# Mutating a nanobody against profilin-1

The target is profilin-1 (pfn-1) from Caenorhabditis elegans.

Target sequence: MSGWNAYIDTMTAAAPSIKRCAIVGAADGSVWARTEADNVFKASEEELKTFVALFNDVTQVPAKGADIEGVHYVVPRTEESLIFGKKENTGFFAVKTKSAVLIAVYEGPNEVAAQVRKAVESMQTYLNNAGY

Starting nanobody, numbered sequentially along the chain: QVQLQESGGGLVQPGGSLRLSCAASGFTFSTYDMYWVRQAPEKGLEWVSTISYTGSNTYYKDSVKGRFTVSRDNAKNTLYLQMNSLKPEDAAQYYCAKDYDILTGYFGEFDYRGQGTQVTVSS

This is the structural model for those sequences.
Amino acid sequence: MSGWNAYIDTMTAAAPSIKRCAIVGAADGSVWARTEADNVFKASEEELKTFVALFNDVTQVPAKGADIEGVHYVVPRTEESLIFGKKENTGFFAVKTKSAVLIAVYEGPNEVAAQVRKAVESMQTYLNNAGY
Amino acid sequence: QVQLQESGGGLVQPGGSLRLSCAASGFTFSTYDMYWVRQAPEKGLEWVSTISYTGSNTYYKDSVKGRFTVSRDNAKNTLYLQMNSLKPEDAAQYYCAKDYDILTGYFGEFDYRGQGTQVTVSS
């Protein structure tokens, strides 16, 4: 859907150290939009279904870690609607809205990670306010 | 204490060029993505350009693509905006920012921006 692609463009412009990102359905992990072309977000349907289910109980995620694009991340902390994963100089932020999960994979230092988190949370708030 | 100071604005004819500078201090400039935004009289803030902390990724508002170039020199803690082929609609107060929310059009919680520099394009 071309409308959802605009939200991908906005997130990458807001946090230019995002390498790949996607918006997926919170119930089943179906891809609504993702980065394409040279920066294709490559996660299988099965992996995304498993990933979005982590939001059913985020308190158990730090013990297990999380997998995205076939990469395993340590999850040092979670919040009710946010999962932060880390591997070396890369990481991800994922946030849940009423209907969707936003996933952003980034590379950079902690200061960049904080800017990525702000961008993803701003989009989360925007989508929730719009009913999604 | 985060400080950002813009310079390089001025009066230019349509089709002319200006190069804006933003001197940064009070934070580790080389670890932050940076933004250029502008504000015309009695209008809201408008995002212009974004550059990643290394300078490797740049993004532009559609209306300035091909005319404006954002860059940075991390050794000098300085952000730049080269503006070519200037149009009357580019006239505005230009700000660099460390914290700007593209979705809401507002500066971040701590409003990390400078005083701005005025760009005027005379007809």

All structures and binding effects described here come from computation, not from experiment.

## The CDR2 edge and the CDR3 loop

Design 1 makes three mutations in the nanobody: T54S in CDR2, and Y106S and F110L in CDR3. None of the original residues touches the target consistently. The result is expected to bind about as well as the starting nanobody, which remains the baseline, the best design so far. The replacements make no lasting contact either, which may explain why losing two aromatic rings matters so little.

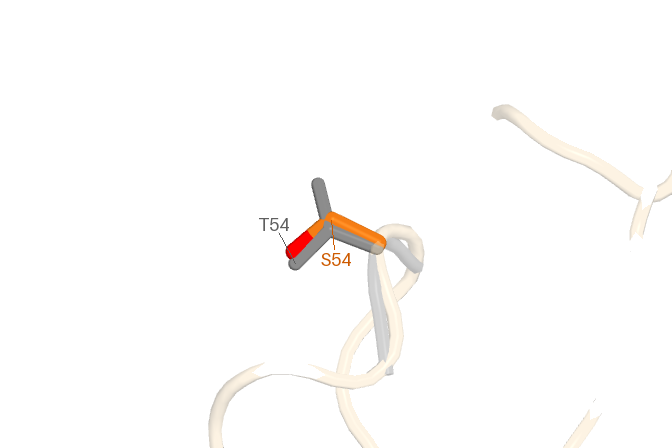
The binder's T54S mutation, with the old side chain gray and the new one orange; target residues, blue in other close-ups, are too distant to appear. Throughout, dashed lines are the polar contacts of just the one model drawn; the text goes by what most predictions agree on, which may be fewer bonds.

Design 2 pairs T54S with Y106K, again replacing residues that have no regular partner on the target. It is expected to be a weaker binder, though with some doubt, and is dropped. The nanobody cannot be placed reliably on the target, so its new contacts are unknown. Since T54S is tolerated in design 1, the positively charged lysine is the likelier cause.

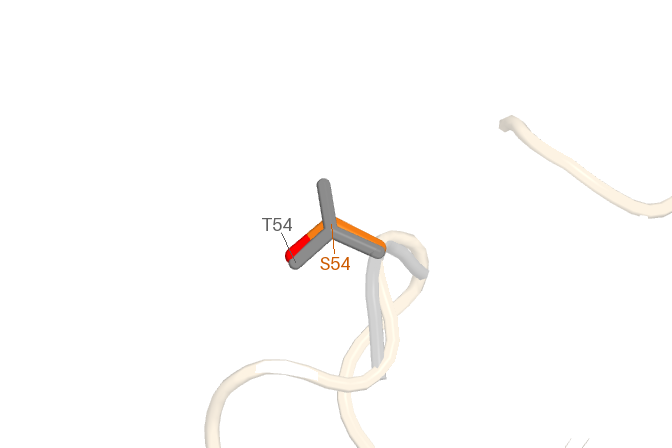
T54S, with the old binder superimposed on the new pose and no target residue near enough to draw.

Design 3 combines T54S with D101L. Binder Thr54 has no stable contact, but Asp101 forms a hydrogen bond with target Ser122. This is expected to be a much weaker binder, and the baseline stands. No dependable binding arrangement emerges. Leucine resembles aspartate in shape, but its side chain cannot accept a hydrogen bond, so it plausibly leaves the target's serine hydroxyl without a partner.

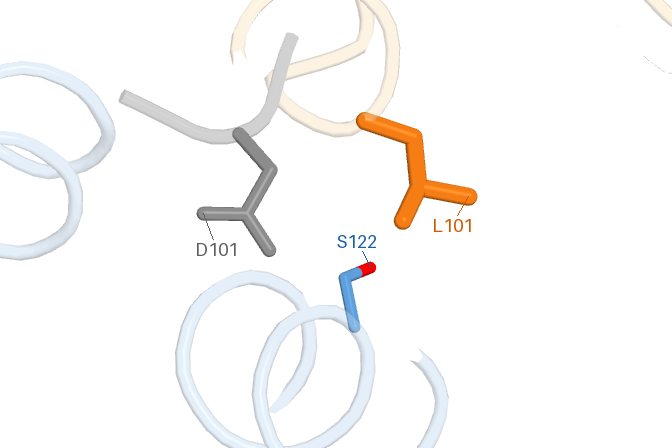
D101L beside target Ser122, with the old binder overlaid on the new pose.

## Around target Pro16 and the neighboring helices

Design 4 introduces D33N and Y59W. In CDR1, Asp33 lies against target Pro16 and Gln115, hydrogen bonds to Ser17, and reaches Gln115 through a backbone hydrogen bond. In CDR2, Tyr59 covers target Thr12, Ala13 and Pro16. The pair is expected to give a far weaker binder and is discarded. The modelled complex is too uncertain to read. Asparagine removes a charge and swaps an acceptor for a donor, while tryptophan may be too bulky for this patch; either could be responsible.

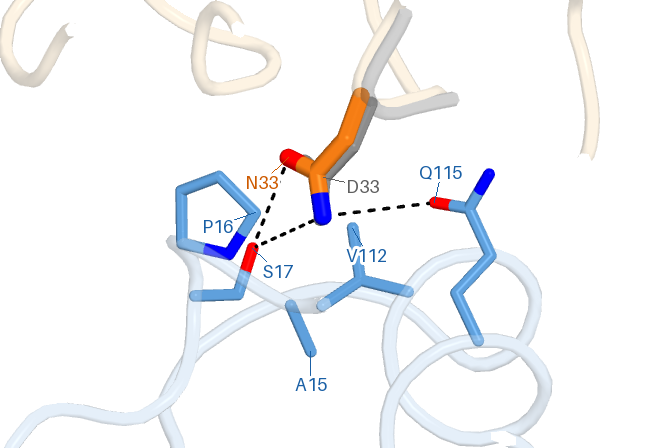
D33N among target Ala15, Pro16, Ser17, Val112 and Gln115.

Design 5 carries T54S, Y106S and E109P, all at binder positions without a persistent contact. It is expected to be a slightly stronger binder, and all three mutations enter the baseline. The new binder Pro109 just grazes target Lys118. Design 1 shares the two serines and shows no gain, which hints that proline helps, perhaps by stiffening CDR3. That design also contains F110L, however, so the comparison is imperfect.

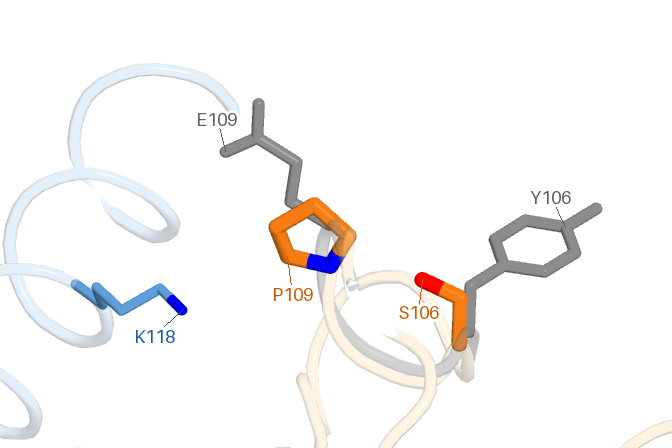
The binder's E109P and Y106S mutations, shown with target Lys118.

Design 6 applies D101S, I102P and P109E. Binder Asp101 bonds to target Ser122, binder Ile102 rests on target Ala13 and Ala14, and binder Pro109 brushes target Lys118. A much weaker binder is expected, so none of these is kept. There is no trustworthy pose to inspect. Serine may be too short to preserve the hydrogen bond, and proline at 102 could bend the loop while removing a good hydrophobic match for the alanine methyl groups.

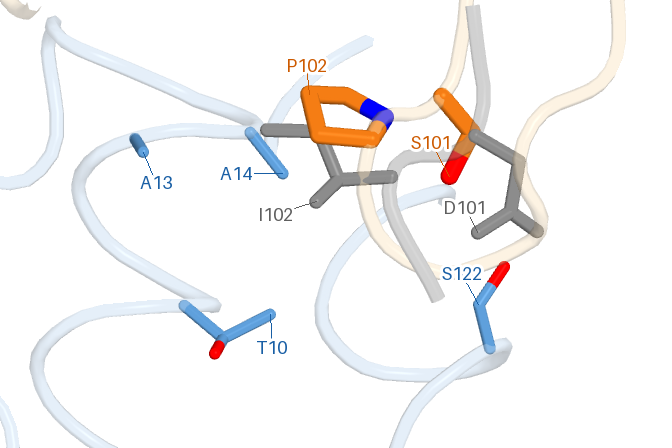
I102P and D101S, with target Thr10, Ala13, Ala14 and Ser122.

Design 7 makes D33I and L103S. Binder Asp33 engages target Pro16, Ser17 and Gln115, while binder Leu103 nestles among target Thr10, Ser122, Met123 and Tyr126. This design is expected to be a far weaker binder, leaving the baseline unchanged. Its position on the target is unresolved. Both mutations reverse the local chemistry: isoleucine puts hydrocarbon at a hydrogen-bonding site, and serine puts a small polar group against a largely hydrophobic patch. Either or both may account for the loss.

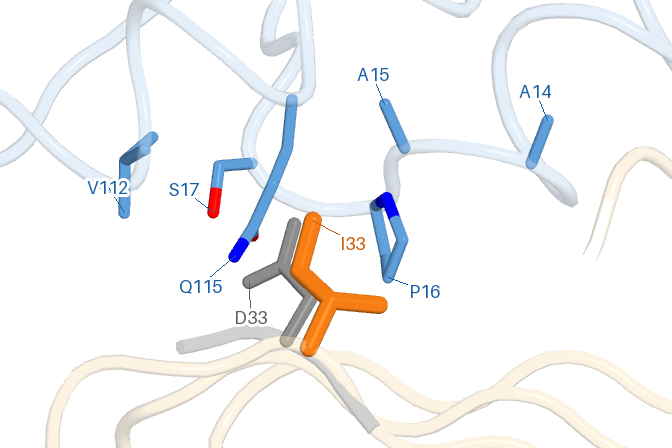
D33I surrounded by target Ala14, Ala15, Pro16, Ser17, Val112 and Gln115.

## CDR3 and target Lys118

Design 8 combines G105E with P109E. Binder Gly105 has no regular contact, and binder Pro109 only skims target Lys118. The design is expected to be a stronger binder and becomes the baseline, now differing from the start by T54S, G105E and Y106S. Neither glutamate settles against the target, so contacts do not explain the gain. The result does suggest that P109E is not the main problem in design 6.

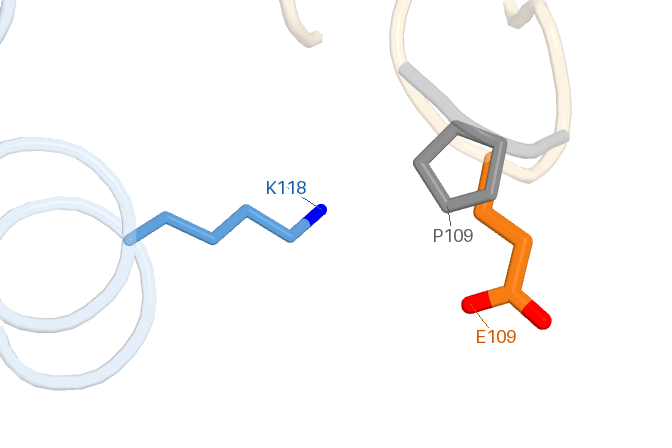
The binder's P109E mutation near target Lys118.

Design 9 makes the single mutation E105D, shortening a binder side chain that has no fixed target partner. It is expected to be a weaker binder, although the call is uncertain, and Glu105 stays. Aspartate makes no lasting contact either. Both residues carry the same charge, so any difference may come from reach or backbone preference.

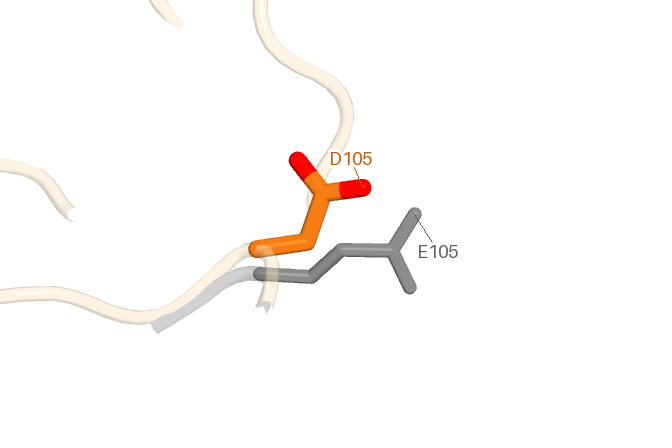
E105D, with no target residue close enough to show.

Design 10 introduces D99W, E105G and S106Y. Binder Asp99 forms a salt bridge with target Lys118, whereas binder Glu105 and Ser106 have no consistent contacts. The outcome is expected to be a much stronger binder, and it takes over as the baseline. Trp99 lies across target Gln115, Lys118 and Ala119. Binder Gly105 and Tyr106 remain unengaged, and binder Asp33 loses its packing against target Gln115.

Tryptophan is the likeliest source of the gain, since it supplies the new contacts and the other mutations merely restore starting residues, though it is not tested alone. Lysine and glutamine have polar tips on hydrocarbon stems, and with a nearby alanine they can offer a broad surface to an indole ring. Covering that surface may be worth more than a salt bridge that competes with water.

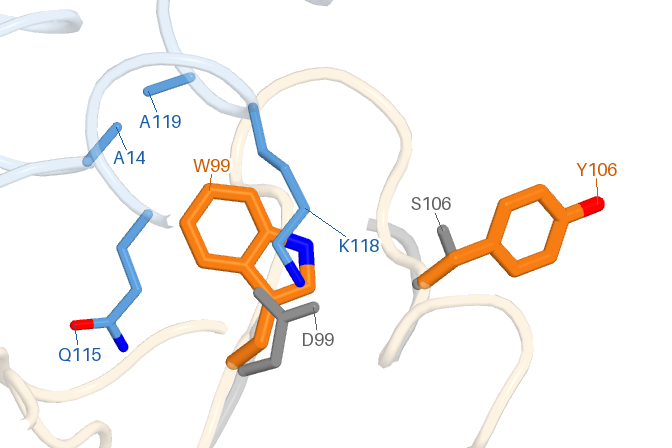
D99W and S106Y, with target Ala14, Gln115, Lys118 and Ala119.

## CDR1, CDR2 and the periphery

Design 11 makes Y32K, I51K, Y53T and S56I. Binder Tyr32 leans on target Glu111 and Gln115, and binder Tyr53 on target Ser17, Gly108, Pro109 and Val112. Binder Ile51 and Ser56 have only glancing contact with target Pro16 and Lys19, respectively. Together these mutations are expected to produce a far weaker binder, and they are set aside. No convincing complex is predicted. Losing both tyrosine rings could remove substantial packing, and lysine at 51, a position that usually points into the nanobody, could disturb CDR2. These effects cannot be separated here.

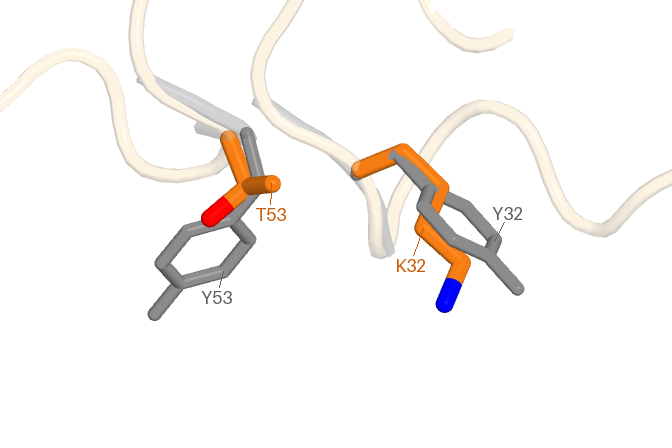
Y53T and Y32K, with the old binder superimposed on the new pose and no target residue within drawing range.

Design 12 carries T28S, S54T, Y106S and Y112S. None of the outgoing binder residues holds a contact with the target. This one is expected to be a stronger binder, and all four mutations join the baseline. The new residues form no stable contacts either, so the interface offers no direct explanation, and no single mutation can take the credit.

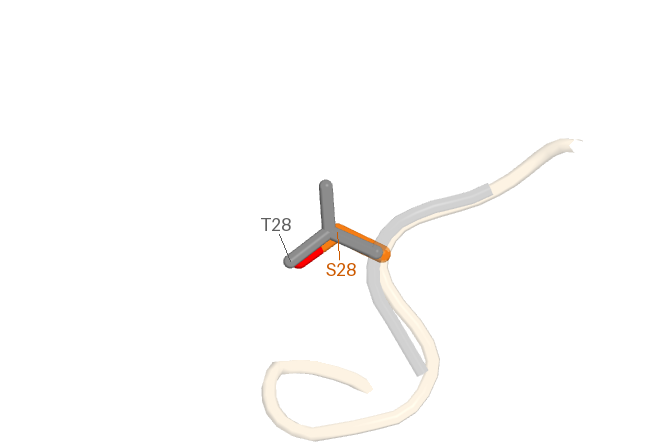
T28S in the binder, too far from the target for any of its residues to be drawn.

## Position 28 and CDR3 around target Ser122

Design 13 combines S28T, D101N and L103F. Binder Ser28 has no regular partner, Asp101 bonds to target Ser122, and Leu103 sits against target Thr10, Ser122, Met123 and Tyr126. It is expected to be a comparable binder, so the baseline is retained. Asn101 keeps the hydrogen bond. Phe103 contacts target Met11 in place of Tyr126 while keeping the other partners, and binder Ile102 now also reaches target Thr10. Unless opposing effects cancel, position 101 seems to need hydrogen bonding more than charge, and position 103 accepts another large hydrophobic residue.

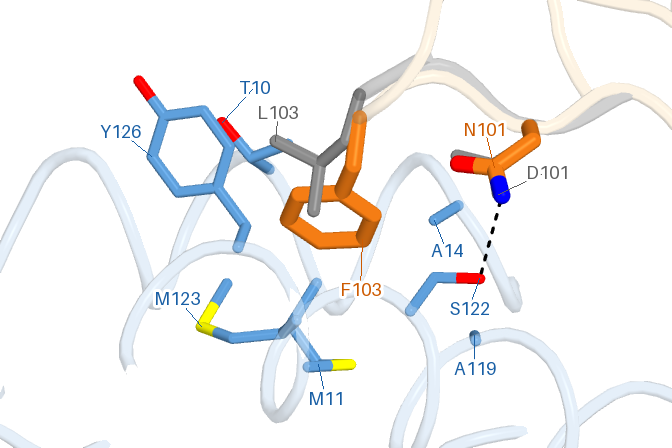
L103F and D101N among target residues including Thr10, Met11, Ser122, Met123 and Tyr126.

Design 14 pairs S28T with Y100L. Neither binder Ser28 nor Tyr100 is in sustained contact with the target. The design is expected to be a much weaker binder and is not adopted. The replacements find no partners, but contacts shift elsewhere. Binder Tyr32 loses its packing with target Gln115, Trp99 leaves target Ala119, and Asp33 loses its hydrogen bond to the backbone of target Ser17. Meanwhile, binder Asp33, Tyr35 and Thr50 gain packing with target Gln115, Ala14 and Ala13, respectively. Because S28T is tolerated in design 13, suspicion falls on Y100L: the tyrosine may brace the loops that do touch the target.

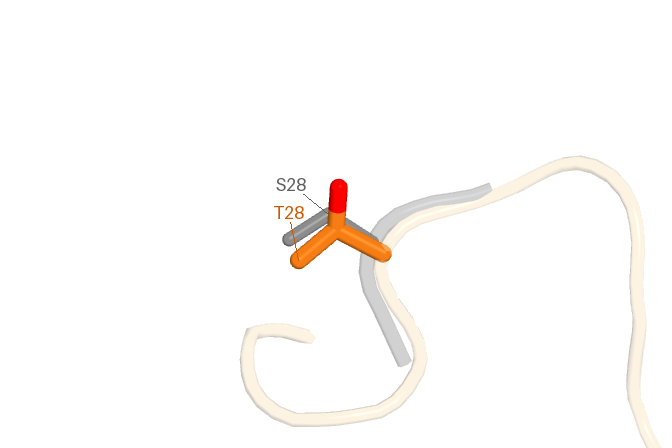
S28T, with no target residue near enough to include.

Design 15 makes S28T and G108A, replacing two binder residues without steady target partners. A weaker binder is expected, and the baseline holds. Neither new residue gains a contact, while binder Asp33 again loses its bond to the backbone of target Ser17. Glycine permits turns and close packing that alanine hinders, so the added methyl group may distort CDR3.

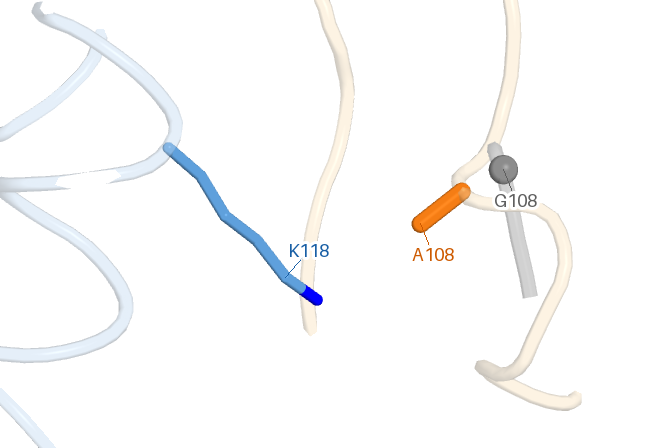
The binder's G108A mutation, shown with target Lys118.

Design 16 joins S28T to D101P. Binder Ser28 is unengaged, and Asp101 hydrogen bonds to target Ser122. The result is expected to be a far weaker binder and is not carried forward. Neither Thr28 nor Pro101 holds a target contact. Binder Tyr32 loses its packing with target Gln115 and Asp33 its bond to the target Ser17 backbone, although binder Thr50 gains packing with target Ala13. Proline removes the hydrogen-bonding side chain and probably reshapes the loop too.

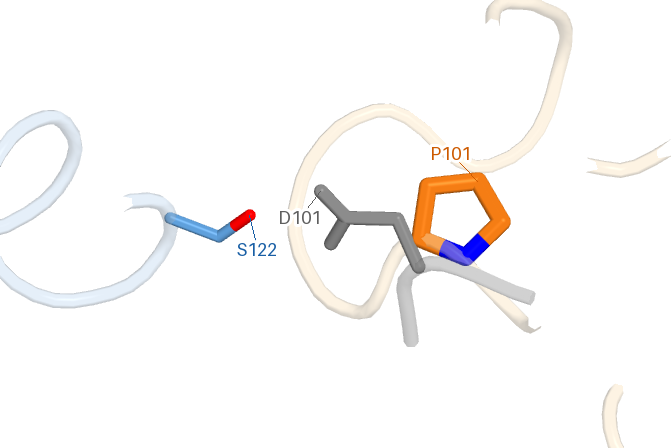
D101P beside target Ser122.

## The whole interface

The best design overall is design 12, which differs from the start by T28S, D99W, Y106S and Y112S. It is expected to be a much stronger binder than the starting nanobody, and its interface is predicted with confidence.

Its sequence: QVQLQESGGGLVQPGGSLRLSCAASGFSFSTYDMYWVRQAPEKGLEWVSTISYTGSNTYYKDSVKGRFTVSRDNAKNTLYLQMNSLKPEDAAQYYCAKWYDILTGSFGEFDSRGQGTQVTVSS

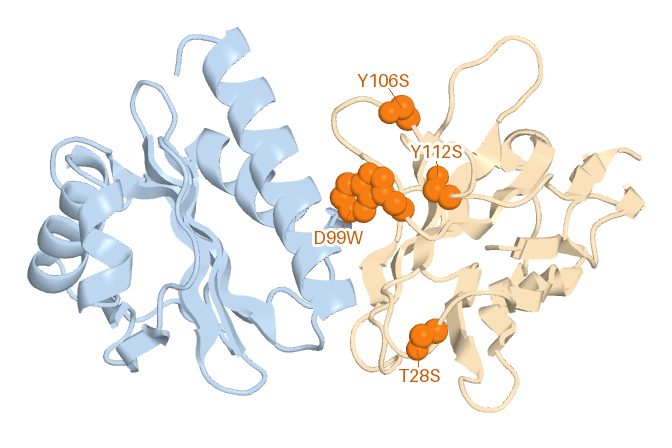
The final complex, with the target pale blue, the binder pale orange and the side chains that differ from the start as orange spheres.

In CDR3, the predictions favor tryptophan at 99 over target Gln115, Lys118 and Ala119, and aspartate or asparagine at 101 to bond with target Ser122. They also favor hydrophobic residues next along the loop: isoleucine at 102 against target Ala13 and Ala14, and leucine or phenylalanine at 103 beside target Met123.

Elsewhere, the favored designs keep binder Asp33 for hydrogen bonds around target Ser17, and tyrosines at 32, 53 and 59 for packing, although these are only mutated in combinations. Binder Thr31, Tyr35, Trp47, Thr50, Ser52, Asn57 and Lys98 also make modelled contacts but are never varied.

The predictions argue against leucine or proline at 101 and, less directly, against proline at 102 or a small polar residue at 103. They also favor leaving binder Tyr100 and Gly108 alone, since residues without a target contact may still hold the binding loops in shape.